An arginine sits midway along a helix of CRISPR-associated endoribonuclease Cas2 2 from Thermoprotei, among lysines, valines and leucines. Our binder, an antibody Fv, starts with an acidic side chain from each of its chains paired with it.

Target: MKLLVVYDVSDDSKRNKLANNLKKLGLERIQRSAFEGDIDSQRVKDLVRVVKLIVDTNTDIVHIIPLGIRDWERRIVIGREGLEEWLV

Starting design: VH: EVQLVQSGAEVKKPGSSVKVSCKASGGTSRYSESSWVRQAPGQGLEWMGVISLENGQINYAQKFQGRVTITADESTSTAYMELSSLRSEDTAVYYCAREFFSIEDFEPSTYWGQGTLVTVSS VL: NFMLTQPHSVSESPGKTVTISCTRSSGSIGYQSVQWYQQRPGSAPTTVIYDDSKRPSGVPDRFSGSIDSSSNSASLTISGLKTEDEADYYCQSEGTTEIILVFGGGTKLTVL

Modelled complex:
Amino acid sequence: MKLLVVYDVSDDSKRNKLANNLKKLGLERIQRSAFEGDIDSQRVKDLVRVVKLIVDTNTDIVHIIPLGIRDWERRIVIGREGLEEWLV
Amino acid sequence: EVQLVQSGAEVKKPGSSVKVSCKASGGTSRYSESSWVRQAPGQGLEWMGVISLENGQINYAQKFQGRVTITADESTSTAYMELSSLRSEDTAVYYCAREFFSIEDFEPSTYWGQGTLVTVSS
Amino acid sequence: NFMLTQPHSVSESPGKTVTISCTRSSGSIGYQSVQWYQQRPGSAPTTVIYDDSKRPSGVPDRFSGSIDSSSNSASLTISGLKTEDEADYYCQSEGTTEIILVFGGGTKLTVL
């Protein structure tokens, strides 16, 4: 299943912890607060648990968006290629 | 191995309050959530609310909003549920259910307490 | 909010196979984990399936769980039925946008 995860997490420590766990779950960063990847249904359940444990639902928001293969392939990218240049 | 031990049975009069405790023994400081679930005689399981012991976030079932208070003491691994303005319909066995989640291997574990009978009678 | 619908009762003979359904009224059943609990008379519930299909340690492998996305339902299957399996069974899942837990109405399994 292709997923797009986008978030707005206020606390810097929680935000870094979330990003590290998204990487551990096999997702790749595409923007400062956005990750994508192909993960199986069990990993989606793990992802939801991780998000629930890390974020404060009163101040933060996380969207976990399932994508079809065609939806991902039809995406339009405007701006810089090379994620490292954005994540300085 | 984690075990959940709840406080003992209580007999209450209508209009009073009850506070039930649930302590994890052999416990861990892993990420955990504590849910409260009740079961009236001959009825199914009814969720009342949940607290995260990690960050104190709480969610209540709409039916109990305004009458239930769920709290936790992280230092003792104990969750509490208080139900106020008791009625005869609140006669039930009250269970705690606790989910532990390890960020190390992403495996959840769920445990149930033994249940606490609360009887509301005049 | 959503509901989880279970049959009120099922029965089957020892040694046979029974399946208990759990249908979600709204939102995809595949996005949230489904748990199954067994409750014998006078006892607390115990987990027999978590995360749709996994068994906790000590639960016999004749208990299995599955998801059917096309019917938006989960199933608990018990093969090689034993009289000790006679109990109430509850499915449980979570809301997609709200932090809520929902239990099915429960299914009484009779082993005759």

Both the structures and the changes in binding are computed, not measured. HC and LC mark the binder's heavy and light chains, each numbered sequentially; residues with neither label are the target's.

## Round 1

Q: HC Ile103 hydrogen-bonds to Lys24 through its backbone, and HC Pro108 rests against Arg49. If built, would HC Ile103Leu + HC Pro108Tyr beat the starting design at binding?

A: Most likely, yes, by a large predicted margin, and it becomes the current lead. HC Leu103 keeps the bond and reaches Val50 and Leu53. HC Tyr108 stays against Arg49, which loses its salt bridge to HC Glu99. Burying more hydrophobic surface probably helps, though neither mutation is tested alone.

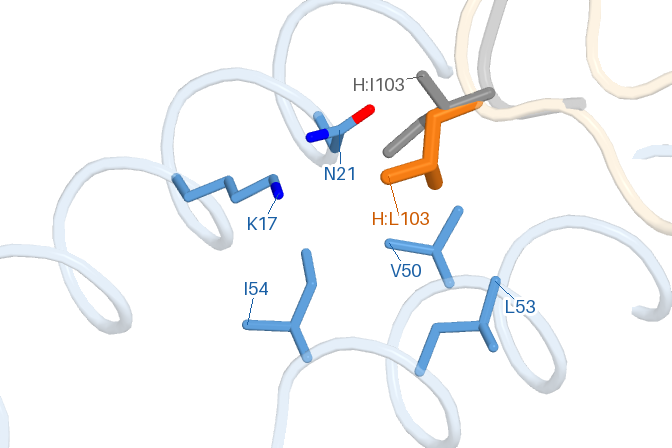
HC Ile103Leu near Val50 and Leu53, with the old side chain gray, the new one orange and target residues blue. Each close-up shows one of several predicted models, with close polar atoms joined by dashes; the text goes by what most predictions agree on, which may be fewer bonds.

## Round 2

Q: HC Tyr31 touches Leu53, while HC Glu54 and LC Ile29 have no lasting contacts. Is HC Tyr31Phe + HC Glu54Leu + LC Ile29Leu bad news for binding?

A: Yes, the prediction is bad news. HC Leu54 meets Leu53 and the LC Leu29 backbone bonds to Lys45, but HC Phe31 and HC Leu103 leave Leu53. HC Gln57 also loses hydrogen bonds to the target backbone, so the losses may outweigh the gains.

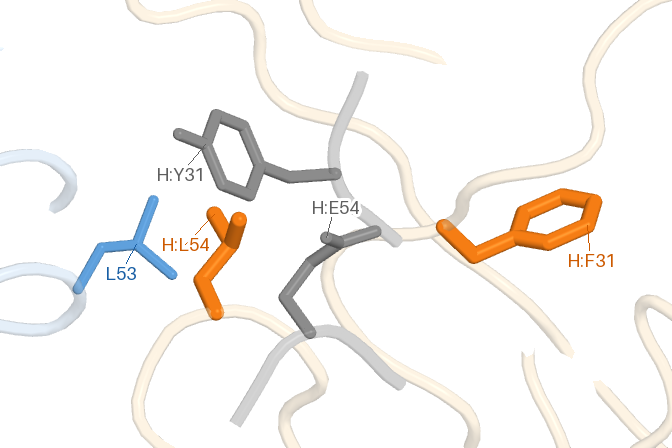
HC Tyr31Phe + HC Glu54Leu beside Leu53, with the old binder overlaid on the new pose.

## Round 3

Q: The HC Glu104 backbone bonds to Lys24, and HC Phe106 nestles among Lys24, Leu25, Asp46 and Val50. Is HC Glu104Asp + HC Phe106Ser affinity-enhancing, affinity-reducing or affinity-neutral?

A: Strongly affinity-reducing, as modelled. HC Asp104 forms a salt bridge with Lys24 and HC Ser106 hydrogen-bonds to Asp46. Here, these polar links apparently cannot replace the ring's packing and HC Leu103's lost hold on Lys24 and Leu53.

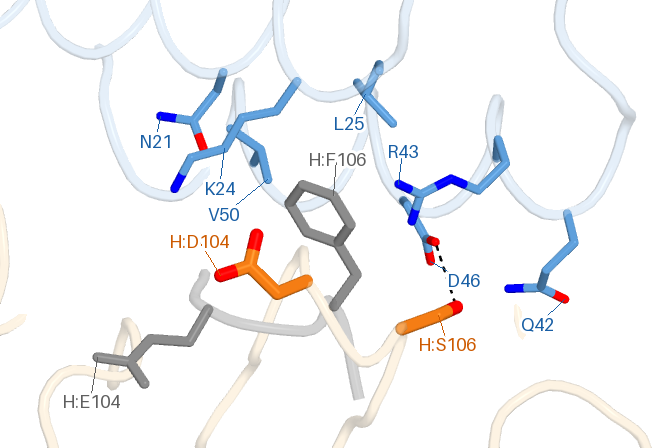
HC Glu104Asp + HC Phe106Ser with Lys24, Leu25, Asp46 and Val50.

## Round 4

Q: HC Asn55 bonds to the backbone of Leu53, and LC Ser33 lies against Lys45. Is HC Asn55Ser + LC Ser33Gln an improvement or a regression?

A: A predicted regression. LC Gln33 hydrogen-bonds to Arg49, but HC Ser55 has no stable partner and HC Gln57 releases the target backbone. Serine may be too short to anchor this loop.

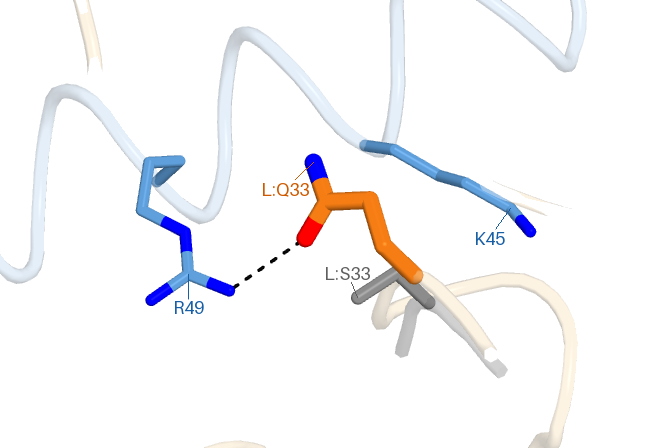
LC Ser33Gln near Lys45 and Arg49, with the old binder overlaid on the new pose.

## Round 5

Q: HC Tyr31 touches Leu53, HC Ser52 has no regular partner, and HC Asp105 grazes Lys24. Would HC Tyr31Phe + HC Ser52Ile + HC Asp105Leu beat the current lead?

A: Probably not; it is predicted to fall far short. HC Ile52 reaches Leu53, but HC Phe31 and HC Leu105 find no firm contact. HC Leu103 loses Leu53 and HC Glu104 loses Lys24, suggesting that their loop, CDR-H3, sits less snugly.

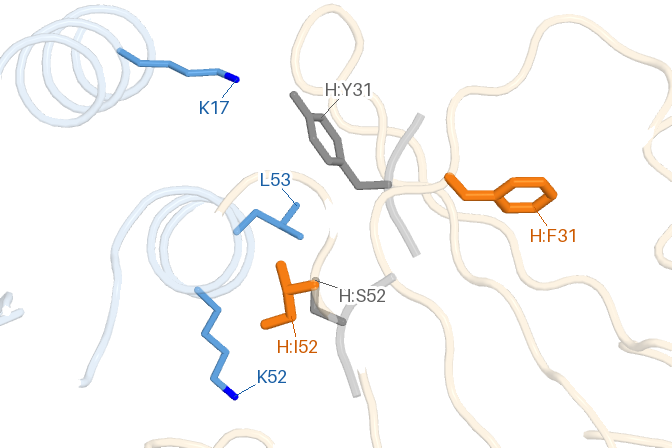
HC Tyr31Phe + HC Ser52Ile with Lys17, Lys52 and Leu53.

## Round 6

Q: HC Tyr31 touches Leu53, HC Phe106 covers the Leu25 and Val50 patch, and LC Gly30 brushes Lys45. Is HC Tyr31Phe + HC Phe106Ser + LC Gly30Arg bad news?

A: Yes, computed binding weakens. HC Phe31 settles among Lys17, Val50, Leu53 and Ile54, HC Ser106 bonds to Asp46, and the LC Arg30 backbone bonds to Lys45. The new ring's packing may only partly offset the vacated patch and HC Leu103's departure from Lys24 and Val50.

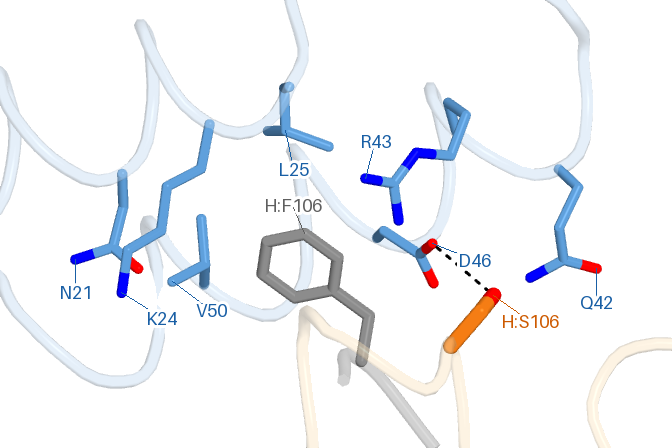
HC Phe106Ser facing Lys24, Leu25, Asp46 and Val50.

## Round 7

Q: HC Phe101 lies on Arg49 and Val50, next to the patch under HC Phe106. Does HC Phe101Ile + HC Phe106Glu enhance affinity, reduce it or leave it alone?

A: It sharply reduces predicted affinity. The binder shifts, with HC Ile101 against Arg49 and Leu53, and HC Glu106 salt-bridged to Arg43. A carboxylate probably suits a greasy patch bordered by Asp46 poorly, although both rings are removed together.

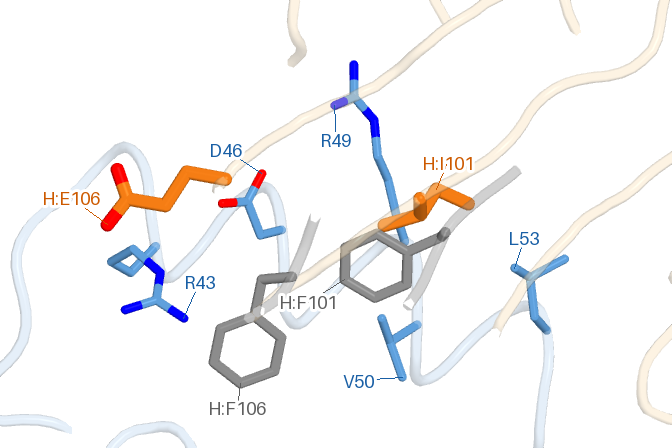
HC Phe101Ile + HC Phe106Glu near Arg43, Arg49 and Val50, with the old binder overlaid on the new pose.

## Round 8

Q: LC Tyr31 leans on Met1 and Pro66 in the target's strands, and LC Ser33 on Lys45. Is LC Tyr31Ile + LC Ser33Ile a step forward or back?

A: A step back in modelled binding. LC Ile33 still meets Lys45, but LC Ile31 leaves the strands and only skims that lysine. A short, branched side chain probably lacks the ring's reach.

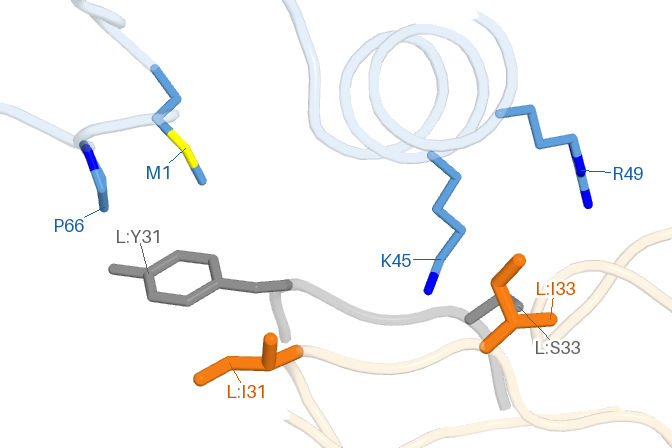
LC Tyr31Ile + LC Ser33Ile with Met1, Lys45 and Pro66.

## Round 9

Q: HC Glu104 holds Lys24 through a backbone bond, and HC Phe106 covers the patch beside Asp46. If built, would HC Glu104Tyr + HC Phe106Asp outdo the current lead?

A: Probably not; expected binding is far weaker. The binder cannot be placed reliably, so contacts offer no explanation. Repulsion between HC Asp106 and Asp46 is one possibility.

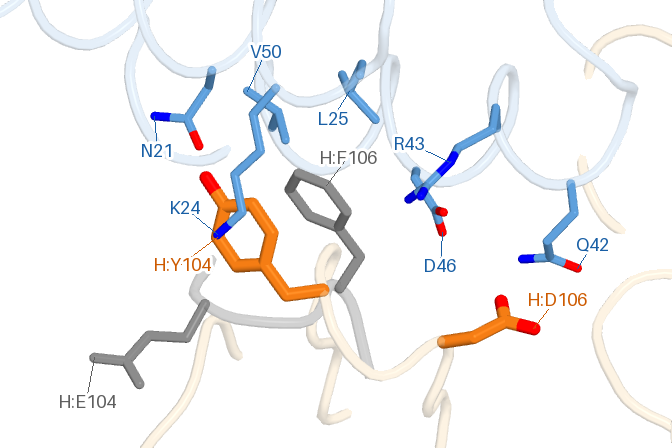
HC Glu104Tyr + HC Phe106Asp superimposed on the earlier pose, near Lys24, Asp46 and Val50.

## Round 10

Q: HC Tyr31 touches Leu53, and HC Tyr108 lies along Arg49. May I ask whether HC Tyr31Ala + HC Tyr108Arg is bad news for binding?

A: Yes, it is predicted to be. HC Ala31 loses Leu53, and HC Arg108 puts its positive charge beside Arg49. Repulsion and lost packing could both contribute.

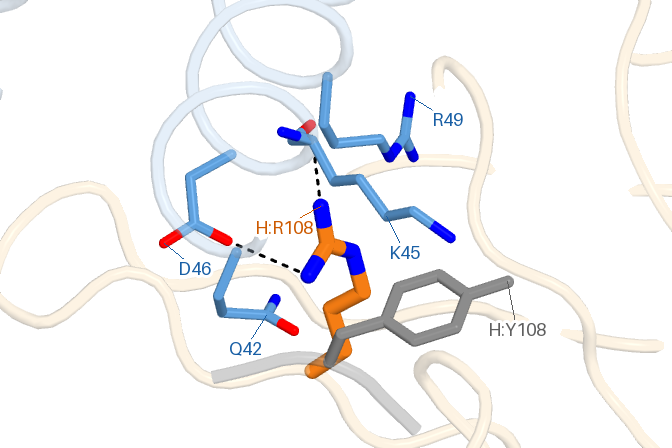
HC Tyr108Arg with Gln42, Lys45, Asp46 and Arg49.

## Round 11

Q: LC Tyr31 contacts Met1 and Pro66, while LC Lys54 touches and hydrogen-bonds to Gln42. How would you categorise LC Tyr31Val + LC Lys54His: enhancing, reducing or neutral?

A: Strongly affinity-reducing, by prediction. The pose is too uncertain to read contacts from, though both replacements may be too short to reach the old partners.

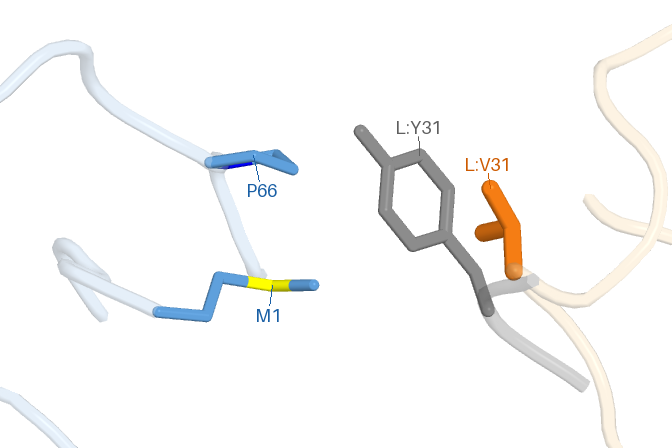
LC Tyr31Val superimposed on the earlier pose, beside Met1 and Pro66.

## Round 12

Q: LC Ile29 has no lasting contact, LC Tyr31 meets Met1 and Pro66, and LC Gln32 grazes Val48. Is LC Ile29Leu + LC Tyr31Trp + LC Gln32Thr an improvement or a regression?

A: A predicted improvement, and all three mutations join the current lead. LC Trp31 spans Leu3, Val44, Val48, Ile64 and Pro66. The backbones of LC Leu29 and LC Thr32 bond to Lys45, those of LC Gly95 and LC Glu98 bond to Lys52, and LC Glu94 pairs with Arg49. The broad indole plausibly fits the hydrophobic surface between helix and strands, though its share is not isolated.

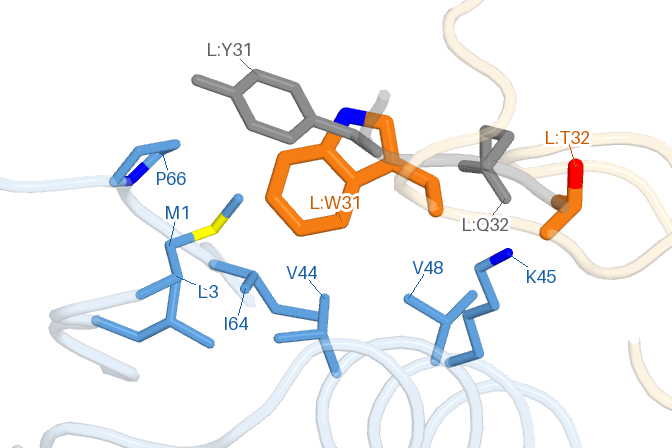
LC Tyr31Trp + LC Gln32Thr with Leu3, Val44, Lys45, Val48, Ile64 and Pro66.

## Round 13

Q: HC Glu54 now rests on Leu53, and LC Gln35 just reaches Arg49. Would HC Glu54Phe + LC Gln35Tyr beat the current lead?

A: Probably not; it falls short in the prediction. HC Phe54 keeps Leu53 and LC Tyr35 hydrogen-bonds to Arg49, so the new contacts do not explain the drop. Removing a negative charge near Lys17 might matter.

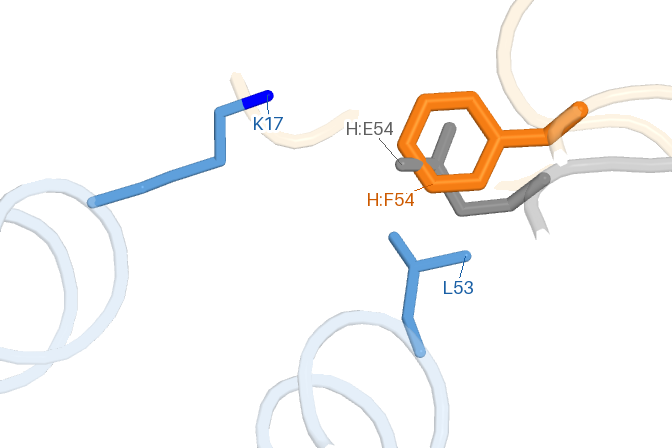
HC Glu54Phe beside Lys17 and Leu53.

## Round 14

Q: The LC Thr32 backbone bonds to Lys45, and LC Thr96 brushes Val48 and Lys52. Is LC Thr32Val + LC Thr96Ile bad news?

A: No, it is good news for predicted binding, and both enter the current lead. LC Val32 and LC Ile96 keep the same contacts, while LC Glu94 gains a salt bridge to Lys52. The benefit may be indirect, through how the loops sit.

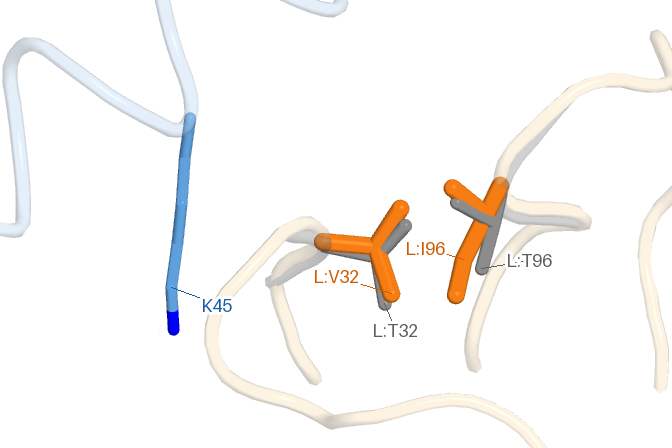
LC Thr32Val + LC Thr96Ile with Lys45.

## Round 15

Q: HC Phe106 touches Lys24, Leu25, Arg43, Asp46 and Val50, and the LC Gly95 backbone bonds to Lys52. Is HC Phe106Ser + LC Gly95Ala affinity-enhancing, affinity-reducing or affinity-neutral?

A: About neutral, as computed, so the current lead stays. HC Ser106 bonds to Asp46 and LC Ala95 keeps its bond. CDR-H3 loses backbone bonds to Lys24, but HC Tyr31 gains Val50, HC Glu33 gains Leu53 and HC Phe101 gains Asp46. That repacking, the alanine or the remodelled light chain may explain why serine is tolerated this time.

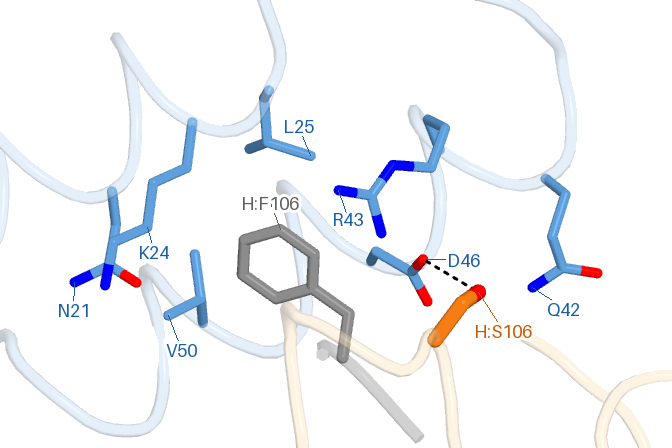
HC Phe106Ser among Lys24, Leu25, Arg43, Asp46 and Val50.

## What this target wants

The best design comes from round 14 and is predicted to bind far better than the start. It carries HC Ile103Leu + HC Pro108Tyr + LC Ile29Leu + LC Tyr31Trp + LC Gln32Val + LC Thr96Ile.

Final design: VH: EVQLVQSGAEVKKPGSSVKVSCKASGGTSRYSESSWVRQAPGQGLEWMGVISLENGQINYAQKFQGRVTITADESTSTAYMELSSLRSEDTAVYYCAREFFSLEDFEYSTYWGQGTLVTVSS VL: NFMLTQPHSVSESPGKTVTISCTRSSGSLGWVSVQWYQQRPGSAPTTVIYDDSKRPSGVPDRFSGSIDSSSNSASLTISGLKTEDEADYYCQSEGITEIILVFGGGTKLTVL

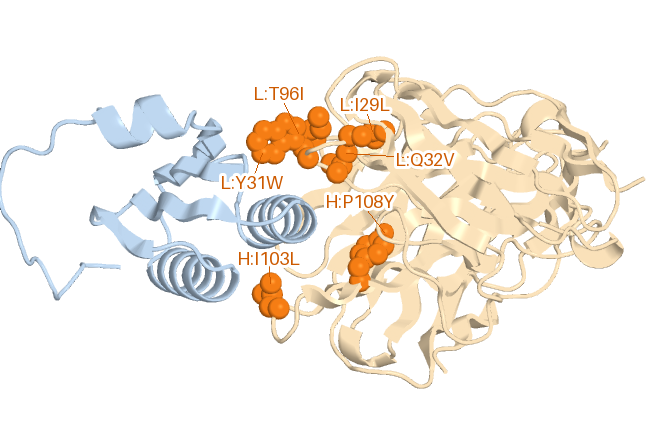
The final complex, with the target pale blue, the binder pale orange and side chains that differ from the start as orange spheres.

The predictions favor large hydrophobic side chains on both sides of the Arg49 helix. On one, HC Phe101, HC Leu103 and HC Phe106 together cover Leu25, Val50 and Leu53, with HC Tyr108 against Arg49. On the other, a broad aromatic at LC 31 reaches from helix to strands.

They also favor acids facing the basic residues: LC Asp51 and LC Glu94 at Arg49, the latter also at Lys52, LC Asp52 at Lys45, and HC Glu54 at Lys17. Loop backbones supply hydrogen bonds to Lys24, Lys45 and Lys52, and nonpolar side chains suit LC 32 and LC 96.

Because the mutations come in groups, rules for single positions remain inferences. The predictions argue against short branched residues at LC 31, positive charge at HC 108 and acids at HC 106, where even serine at best breaks even. A new hydrogen bond or salt bridge seldom appears to repay lost packing.